Nanobody variants against a BrnT family toxin

The target is a bacterial BrnT family toxin: MKIEYAPDKAAANSSNHEGVTFEEAKQVLLDPYVLTREDVDADGEQRFVSLGMGDKGRILIVVWTLRGDFVRLISAWKANQPQKKRYEQQF

The starting nanobody, numbered sequentially like the target, is: QVQLVESGGGLVQAGGSLRLSCAASGRTSSVNSVGWFRRAPGKEREFVATISFIFEETFYTDSVKGRFTISRDHAKNTVSLQMNSLRPEDTAVYYCAAGNGLFPSTGLGYYLYWGQGTRVTVSA

Computed backbone of the complex, before any changes:
């Protein structure tokens, strides 16, 4: 399974979310401790929300969807304190 | 947080079949992969088969391809391993393992929760 993103959405994400890049966010999807839930957006499209460790050691929220045989990243940002606690409870 | 219980092991003659089941309980909502591993006497635990839930992908070690089938019953929160055409070299304790990871993996460290194992003995 390949992970991809649109370059213009990647640039916007970094600007809007304290410099969190989609390259950093990819690692969340590879985190063995990732916590993922399914969600549905306003258009009825199935989306997933993952909480996990990015490649800079920050706990992130990553929103993504399936596009055929690949993963498309939609947005990513730093987890808030309750979300960090939820992730850390696994240890 | 997640408890796994294997069942379905036993004694069978070569060429026979067994179906192993792995029942999961507890905080299973973040479980996205289940694998089967086995340990033959005097050997290390080795990968057998894995299934990833969201991507619906399966992967098998070469020696069991075409003979073993891993499947998931989402309604019953169980994963099964159908073992056909069994050989004496399939004799082992079989372990079910579960993890949060999204991708299929053959690595032991990828899996966070482990069952106690079920013994399979295949006689010549």
């Amino acid at each position: 399974m390949k992970i991809e993103y649109a370059p213009d959405k990647a640039a916007a994400n970094s600007s809007n979310h304290e410099g969190v890049t989609f390259e950093e966010a990819k690692q969340v999807l590879l985190d063995p401790y990732v916590l993922t839930r399914e969600d549905v957006d306003a258009d009825g499209e199935q989306r997933f929300v993952s909480l996990g460790m990015g490649d800079k050691g920050r706990i992130l929220i990553v929103v993504w969807t399936l596009r055929g045989d690949f993963v498309r990243l939609i947005s990513a940002w730093k987890a808030n304190q309750p979300q960090k606690k939820r992730y850390e409870q696994q240890f | 947080q997640v408890q796994l219980v294997e069942s379905g092991g036993g004694l069978v003659q070569a060429g026979g079949s067994l179906r192993l089941s792995c029942a999961a309980s507890g905080r299973t909502s973040s479980v996205n992969s289940v694998g089967w591993f086995r340990r033959a006497p005097g050997k290390e635990r080795e990968f057998v088969a894995t299934i990833s839930f969201i991507f619906e992908e399966t992967f098998y070690t070469d020696s069991v391809k075409g003979r073993f089938t891993i499947s998931r019953d989402h309604a019953k929160n169980t994963v099964s391993l159908q073992m056909n055409s069994l050989r004496p070299e399939d004799t082992a304790v079989y372990y079910c393992a579960a993890g949060n990871g999204l991708f299929p993996s053959t690595g032991l460290g990828y899996y966070l929760y482990w069952g106690q194992g079920t013994r399979v003995t295949v006689s010549a």

All structures and outcomes here are computed predictions, and none comes from a binding experiment.

The first candidate, Ser52Thr in the binder's CDR2, is predicted to be advantageous. Neither side chain holds a steady contact with the target, but binder Glu57 gains a hydrogen bond to the backbone of target Met1. Binder Phe103 also reaches target Leu29, while binder Leu102 leaves target Trp64. The branched threonine may act indirectly by adjusting the loop, and it is carried forward.

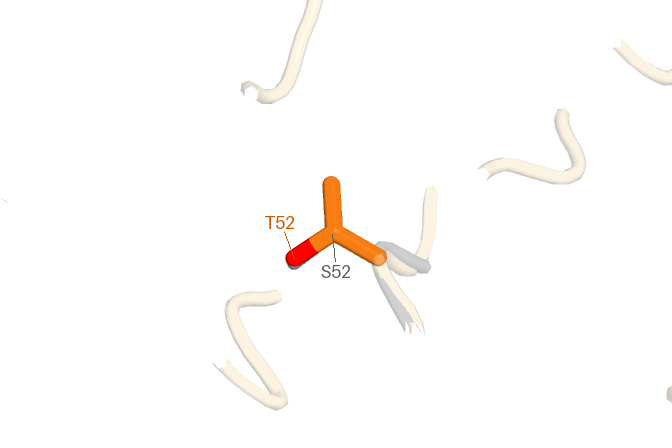
Ser52Thr, with the old side chain gray and the new one orange; target residues, blue in close-ups, are too distant to appear here. Dashes in these pictures mark polar contacts in a single prediction; the description keeps to bonds found in a majority of the models.

Ile54Leu, also in CDR2, is predicted to be severely damaging relative to the best design so far. Both isomers rest against target Phe48 and Trp64, and binder Leu102 even regains target Trp64, so the contacts do not explain the penalty. Isoleucine's branch near the backbone may fit this aromatic surface better.

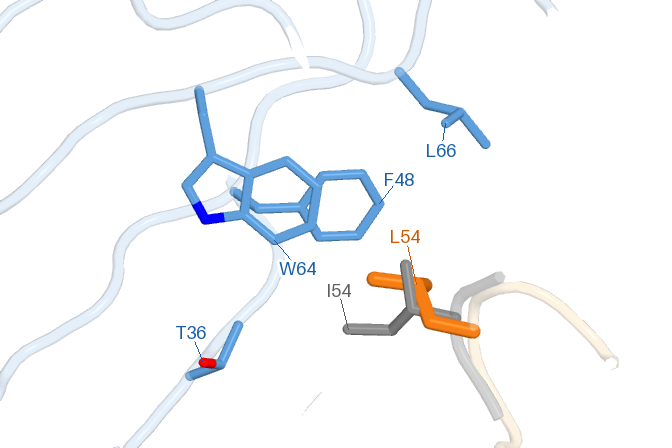
Ile54Leu beside target Thr36, Phe48, Trp64 and Leu66.

In CDR3, Asn100Glu is predicted to be highly damaging. The asparagine lies against target Tyr33 and hydrogen-bonds to target Gln90 and the backbone of target Val34. With glutamate, the binder cannot be placed reliably. A longer, charged side chain that cannot donate hydrogen bonds is probably a poor substitute for the amide.

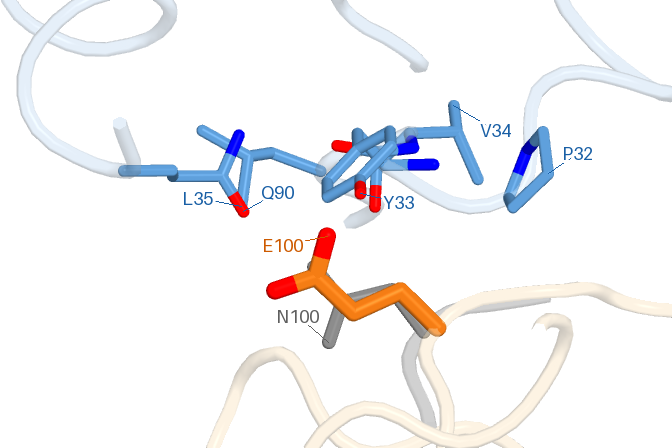
Asn100Glu overlaid on the earlier pose, near target Tyr33, Val34 and Gln90.

The prediction for Glu57Leu in CDR2 is strongly damaging. Leucine's side chain cannot reproduce the glutamate's hydrogen bond to the backbone of target Met1, and no dependable binding arrangement emerges. That polar link may help position the loop.

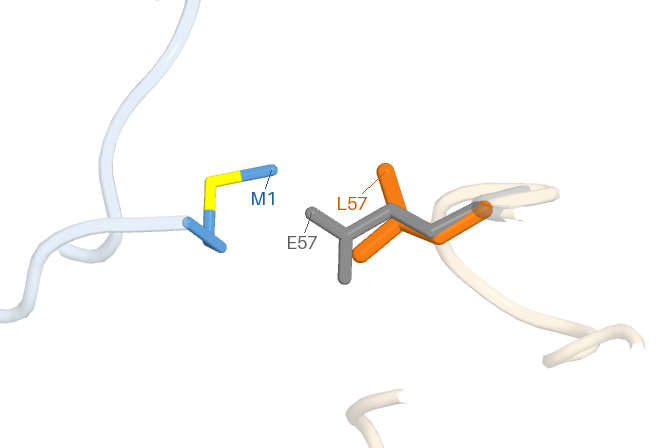
Glu57Leu superimposed on the earlier pose, with target Met1.

Next door, Glu56Arg is predicted to be advantageous and joins Ser52Thr in the best design so far. Neither glutamate nor arginine touches the target consistently. The charge reversal could alter longer-range electrostatics or the loop's shape, but no direct contact accounts for the gain.

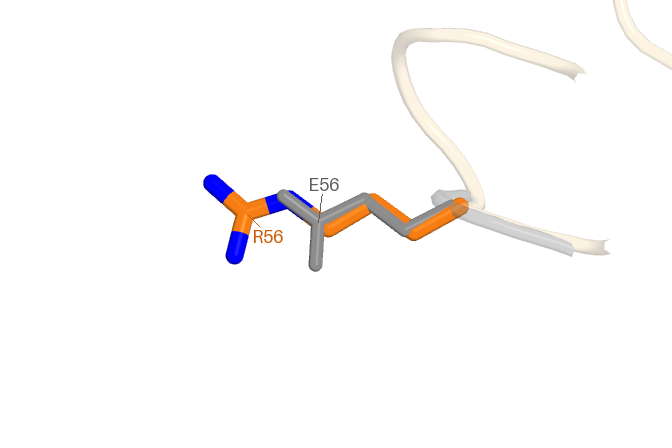
Glu56Arg, with no target residue near enough to draw.

Ile54Phe comes out as severely damaging in the prediction. The residue leaves target Phe48 and Trp64 for target Leu66 and the stretch from Gly68 to Val71. The binder shifts, losing the bond from its Glu57 to target Met1 and the packing of its Asn100 against target Tyr33. The ring seems unable to fit where isoleucine sits.

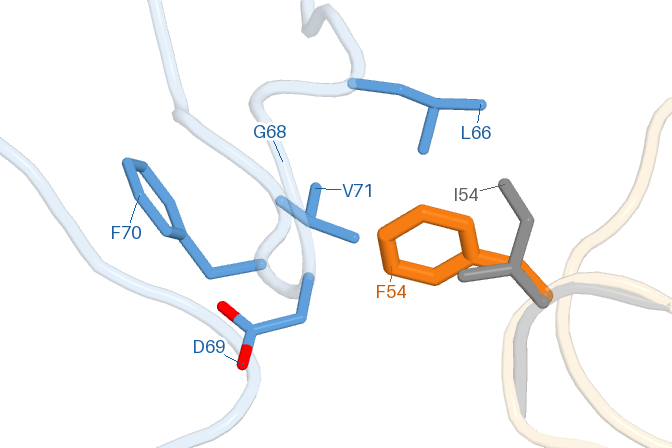
Ile54Phe with the old binder laid onto the new pose, near target Leu66, Asp69, Phe70 and Val71.

Gly107Asn in CDR3 is predicted to be tolerated, with no real change. Neither residue makes a lasting contact with the target, consistent with a position outside the interface. Glycine stays.

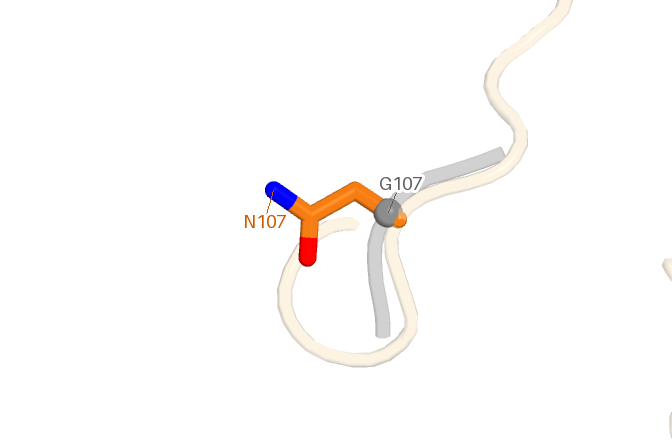
Gly107Asn, with no target residue within drawing distance.

A candidate pairing Asn100Leu with Tyr110Leu in CDR3 is predicted to be very damaging. Binder Leu100 still meets target Tyr33, and Leu110 takes over the tyrosine's contact with target Pro32. However, the hydrogen bonds from position 100 to target Val34 and Gln90 disappear, as does the one from binder Glu57 to target Met1. Packing alone apparently cannot replace these polar links, though the two mutations' effects are not separated.

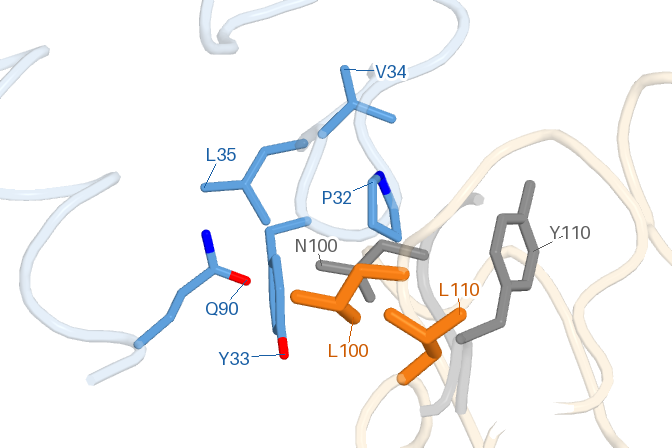
Asn100Leu and Tyr110Leu with target Pro32, Tyr33, Val34 and Gln90.

In the binder's CDR1, Val34Thr is expected to be tolerated, leaving the design about level. Threonine has nearly the same shape as valine, and neither engages the target steadily. This candidate is not carried forward.

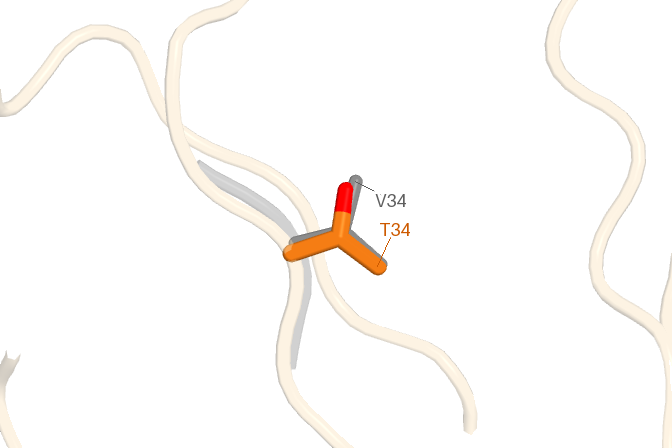
Binder mutation Val34Thr, with no target residue close enough to show.

Leu112His in CDR3 is predicted to be tolerated but neutral. Leucine leans on target Tyr33; histidine keeps that contact, touches target Pro32 and hydrogen-bonds to its backbone. The cost of removing water from a polar ring may offset the added bond. Leucine is retained.

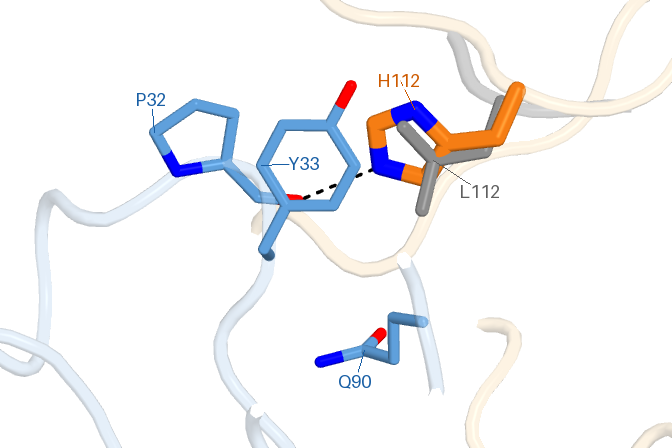
Leu112His next to target Pro32, Tyr33 and Gln90.

Together, Asn100Ile and Tyr110Asp are predicted to be severely damaging. The modelled complex is too uncertain to assign new contacts. Isoleucine lacks the amide that bonds to target Val34 and Gln90, and aspartate puts a charge where tyrosine meets target Pro32, so either mutation could contribute.

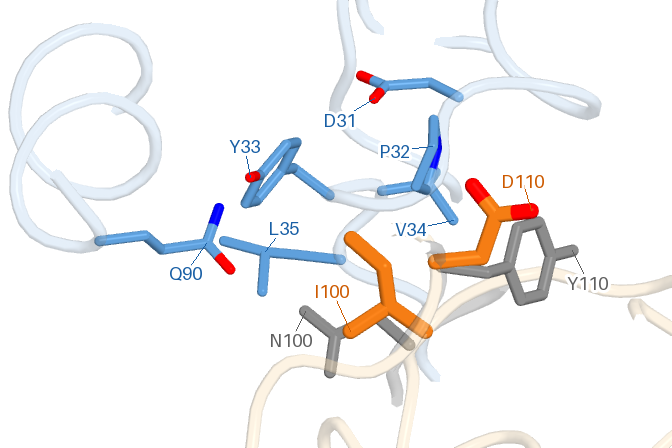
Asn100Ile and Tyr110Asp overlaid on the earlier pose, near target Pro32, Tyr33, Val34 and Gln90.

Combining Ser30Gly in CDR1 with Asn100Leu is predicted to be highly damaging. The binder adopts a different pose. Its residue 30 gives up target Leu35 and only grazes target Gln46 and Phe48, while Leu100 lies against target Thr36, Arg37 and Glu38 without the asparagine's hydrogen bonds. This fits a role for Asn100 in aligning the binder, although the glycine may share responsibility.

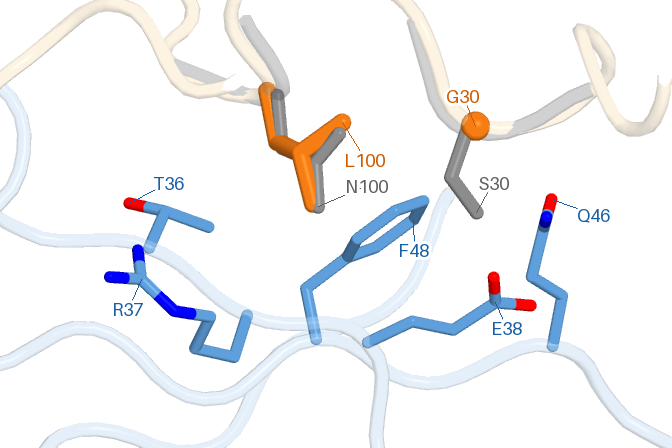
Ser30Gly and Asn100Leu with the old binder laid onto the new pose, near target Thr36, Arg37, Glu38, Gln46 and Phe48.

Ser30Leu is tolerated in the prediction, making little difference. Like serine, leucine contacts target Leu35. Binder Glu57 gains packing against target Met1, while binder Asn100 loses its packing against target Tyr33. The larger hydrophobic side chain brings no evident benefit and is not kept.

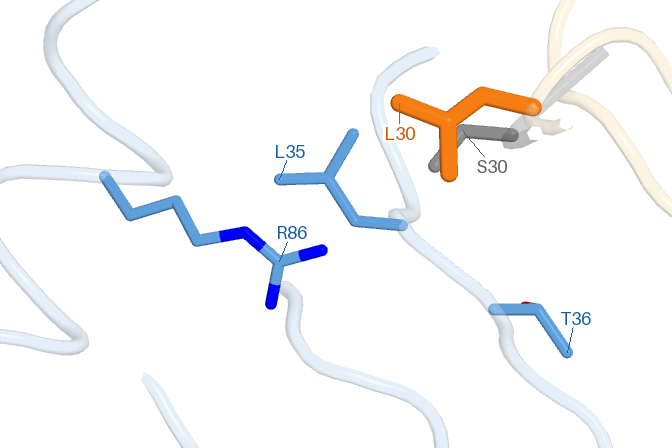
Ser30Leu alongside target Leu35, Thr36 and Arg86.

The candidate carrying Phe55His in CDR2 and Leu102Ile in CDR3 is predicted to be strongly damaging. Phenylalanine covers a hydrophobic patch of target Met1, Trp64, Leu66 and Val71. Histidine keeps Met1 and Leu66 but trades the others for target Asp69 and a hydrogen bond to the Gly68 backbone. Binder residue 102 keeps target Leu29 and exchanges Thr36 for Trp64. Among other rearrangements, binder Glu57 loses its bond to target Met1. Poorer coverage of the patch is a plausible cause, but neither mutation is tested alone.

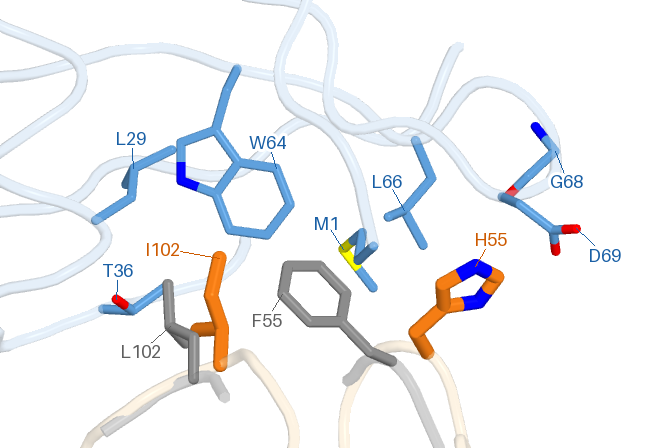
Phe55His and Leu102Ile among target Met1, Leu29, Thr36, Trp64, Leu66, Gly68 and Asp69.

Val34Thr with Tyr110Ala is predicted to be advantageous, and both enter the best design so far. Binder Thr34 has no stable target contact, and Ala110 merely brushes target Pro32, where the tyrosine packs. Binder Gly101 now forms a backbone-to-backbone hydrogen bond with that proline, binder Asn100 bonds to the backbone of target Tyr33, and binder Leu102 reaches target Val34. Since Val34Thr alone is neutral, Tyr110Ala is the likelier contributor, perhaps because removing the ring lets CDR3 settle closer.

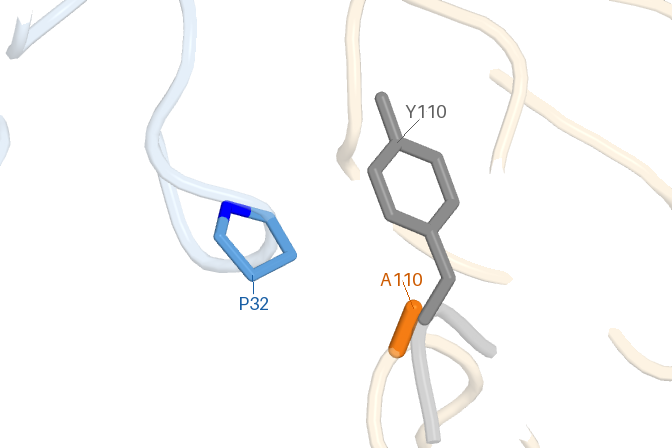
Tyr110Ala beside target Pro32.

For Gly101Glu in CDR3, the predicted effect is severely damaging. Glycine's backbone bonds to that of target Pro32, whereas the glutamate variant finds no convincing placement. Such a close approach probably leaves little room for a side chain, and nearby target Asp31 may repel an acidic one.

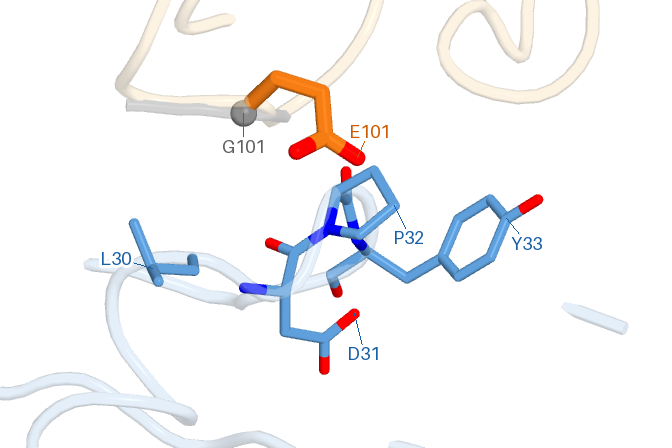
Gly101Glu superimposed on the earlier pose, with target Leu30, Asp31, Pro32 and Tyr33.

Phe55Arg is predicted to be damaging. Packing against target Met1, Trp64, Leu66 and Val71 gives way to a hydrogen bond with the backbone of target Asp69, and the arginine sits near the like charge of target Lys2. Binder Glu57 and Asn100 also lose their bonds to target Met1 and Tyr33, respectively. The new bond seems not to repay the lost hydrophobic burial and possible repulsion.

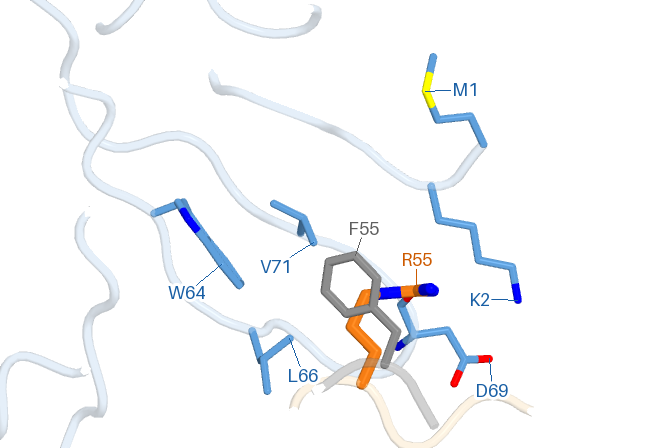
Phe55Arg with target Met1, Lys2, Trp64, Leu66, Asp69 and Val71.

Ile54Met is predicted to be very damaging. In the best design so far, isoleucine contacts target Phe48, and methionine reaches Trp64 as well. Yet binder Asn100 loses its bond to the backbone of target Tyr33, and binder Leu102 leaves target Thr36. As with leucine and phenylalanine, hydrophobicity appears insufficient without isoleucine's shape.

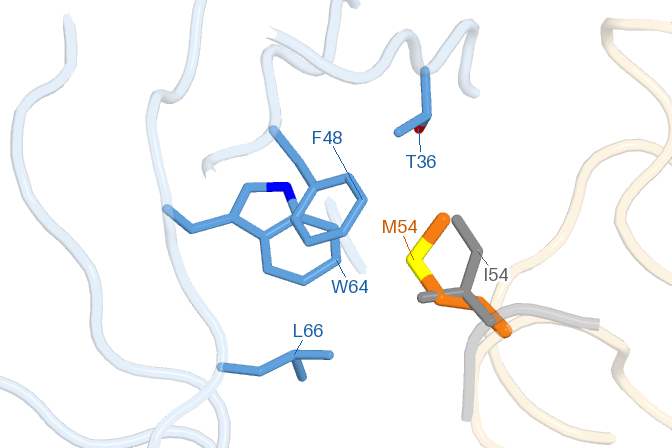
Ile54Met near target Thr36, Phe48, Trp64 and Leu66.

The best design overall carries Val34Thr, Ser52Thr, Glu56Arg and Tyr110Ala. Together they are predicted to be highly advantageous over the start, and the interface is modelled with confidence.

Its sequence is: QVQLVESGGGLVQAGGSLRLSCAASGRTSSVNSTGWFRRAPGKEREFVATITFIFRETFYTDSVKGRFTISRDHAKNTVSLQMNSLRPEDTAVYYCAAGNGLFPSTGLGAYLYWGQGTRVTVSA

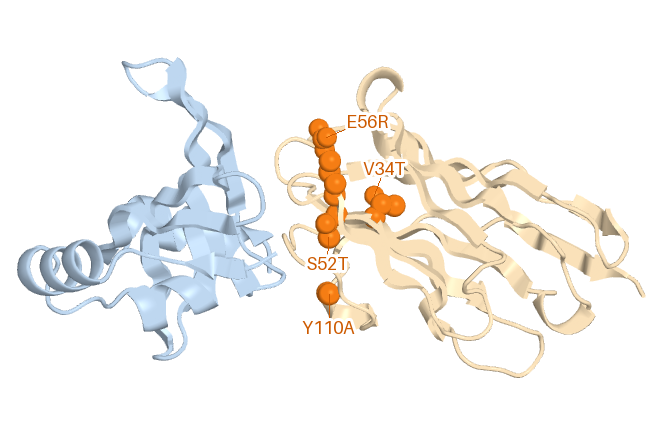
The final complex, with the target pale blue, the binder pale orange and the side chains that differ from the start as orange spheres.

Against this target, the predictions favor a binder that combines closely fitted hydrophobic side chains with hydrogen bonds to the target's backbone. In CDR2, that means branched Ile54 against target Phe48, aromatic Phe55 over target Met1, Trp64, Leu66 and Val71, and polar Glu57 at the backbone of target Met1. In CDR3, it means the Asn100 amide bonding to target Tyr33, Val34 and Gln90, and Gly101 lying close to target Pro32. Nonpolar Leu102 and Phe103 cover the surface around target Leu29, while either leucine or histidine serves at position 112 beside target Tyr33.

The predictions also favor a small residue at binder position 110, seen alongside Thr34, as well as Thr52 and Arg56, which seem to act indirectly. They disfavor reshaping Ile54 even with another hydrophobic residue, putting a charge at position 55 or 101, and giving up the hydrogen bonds of Glu57 or Asn100.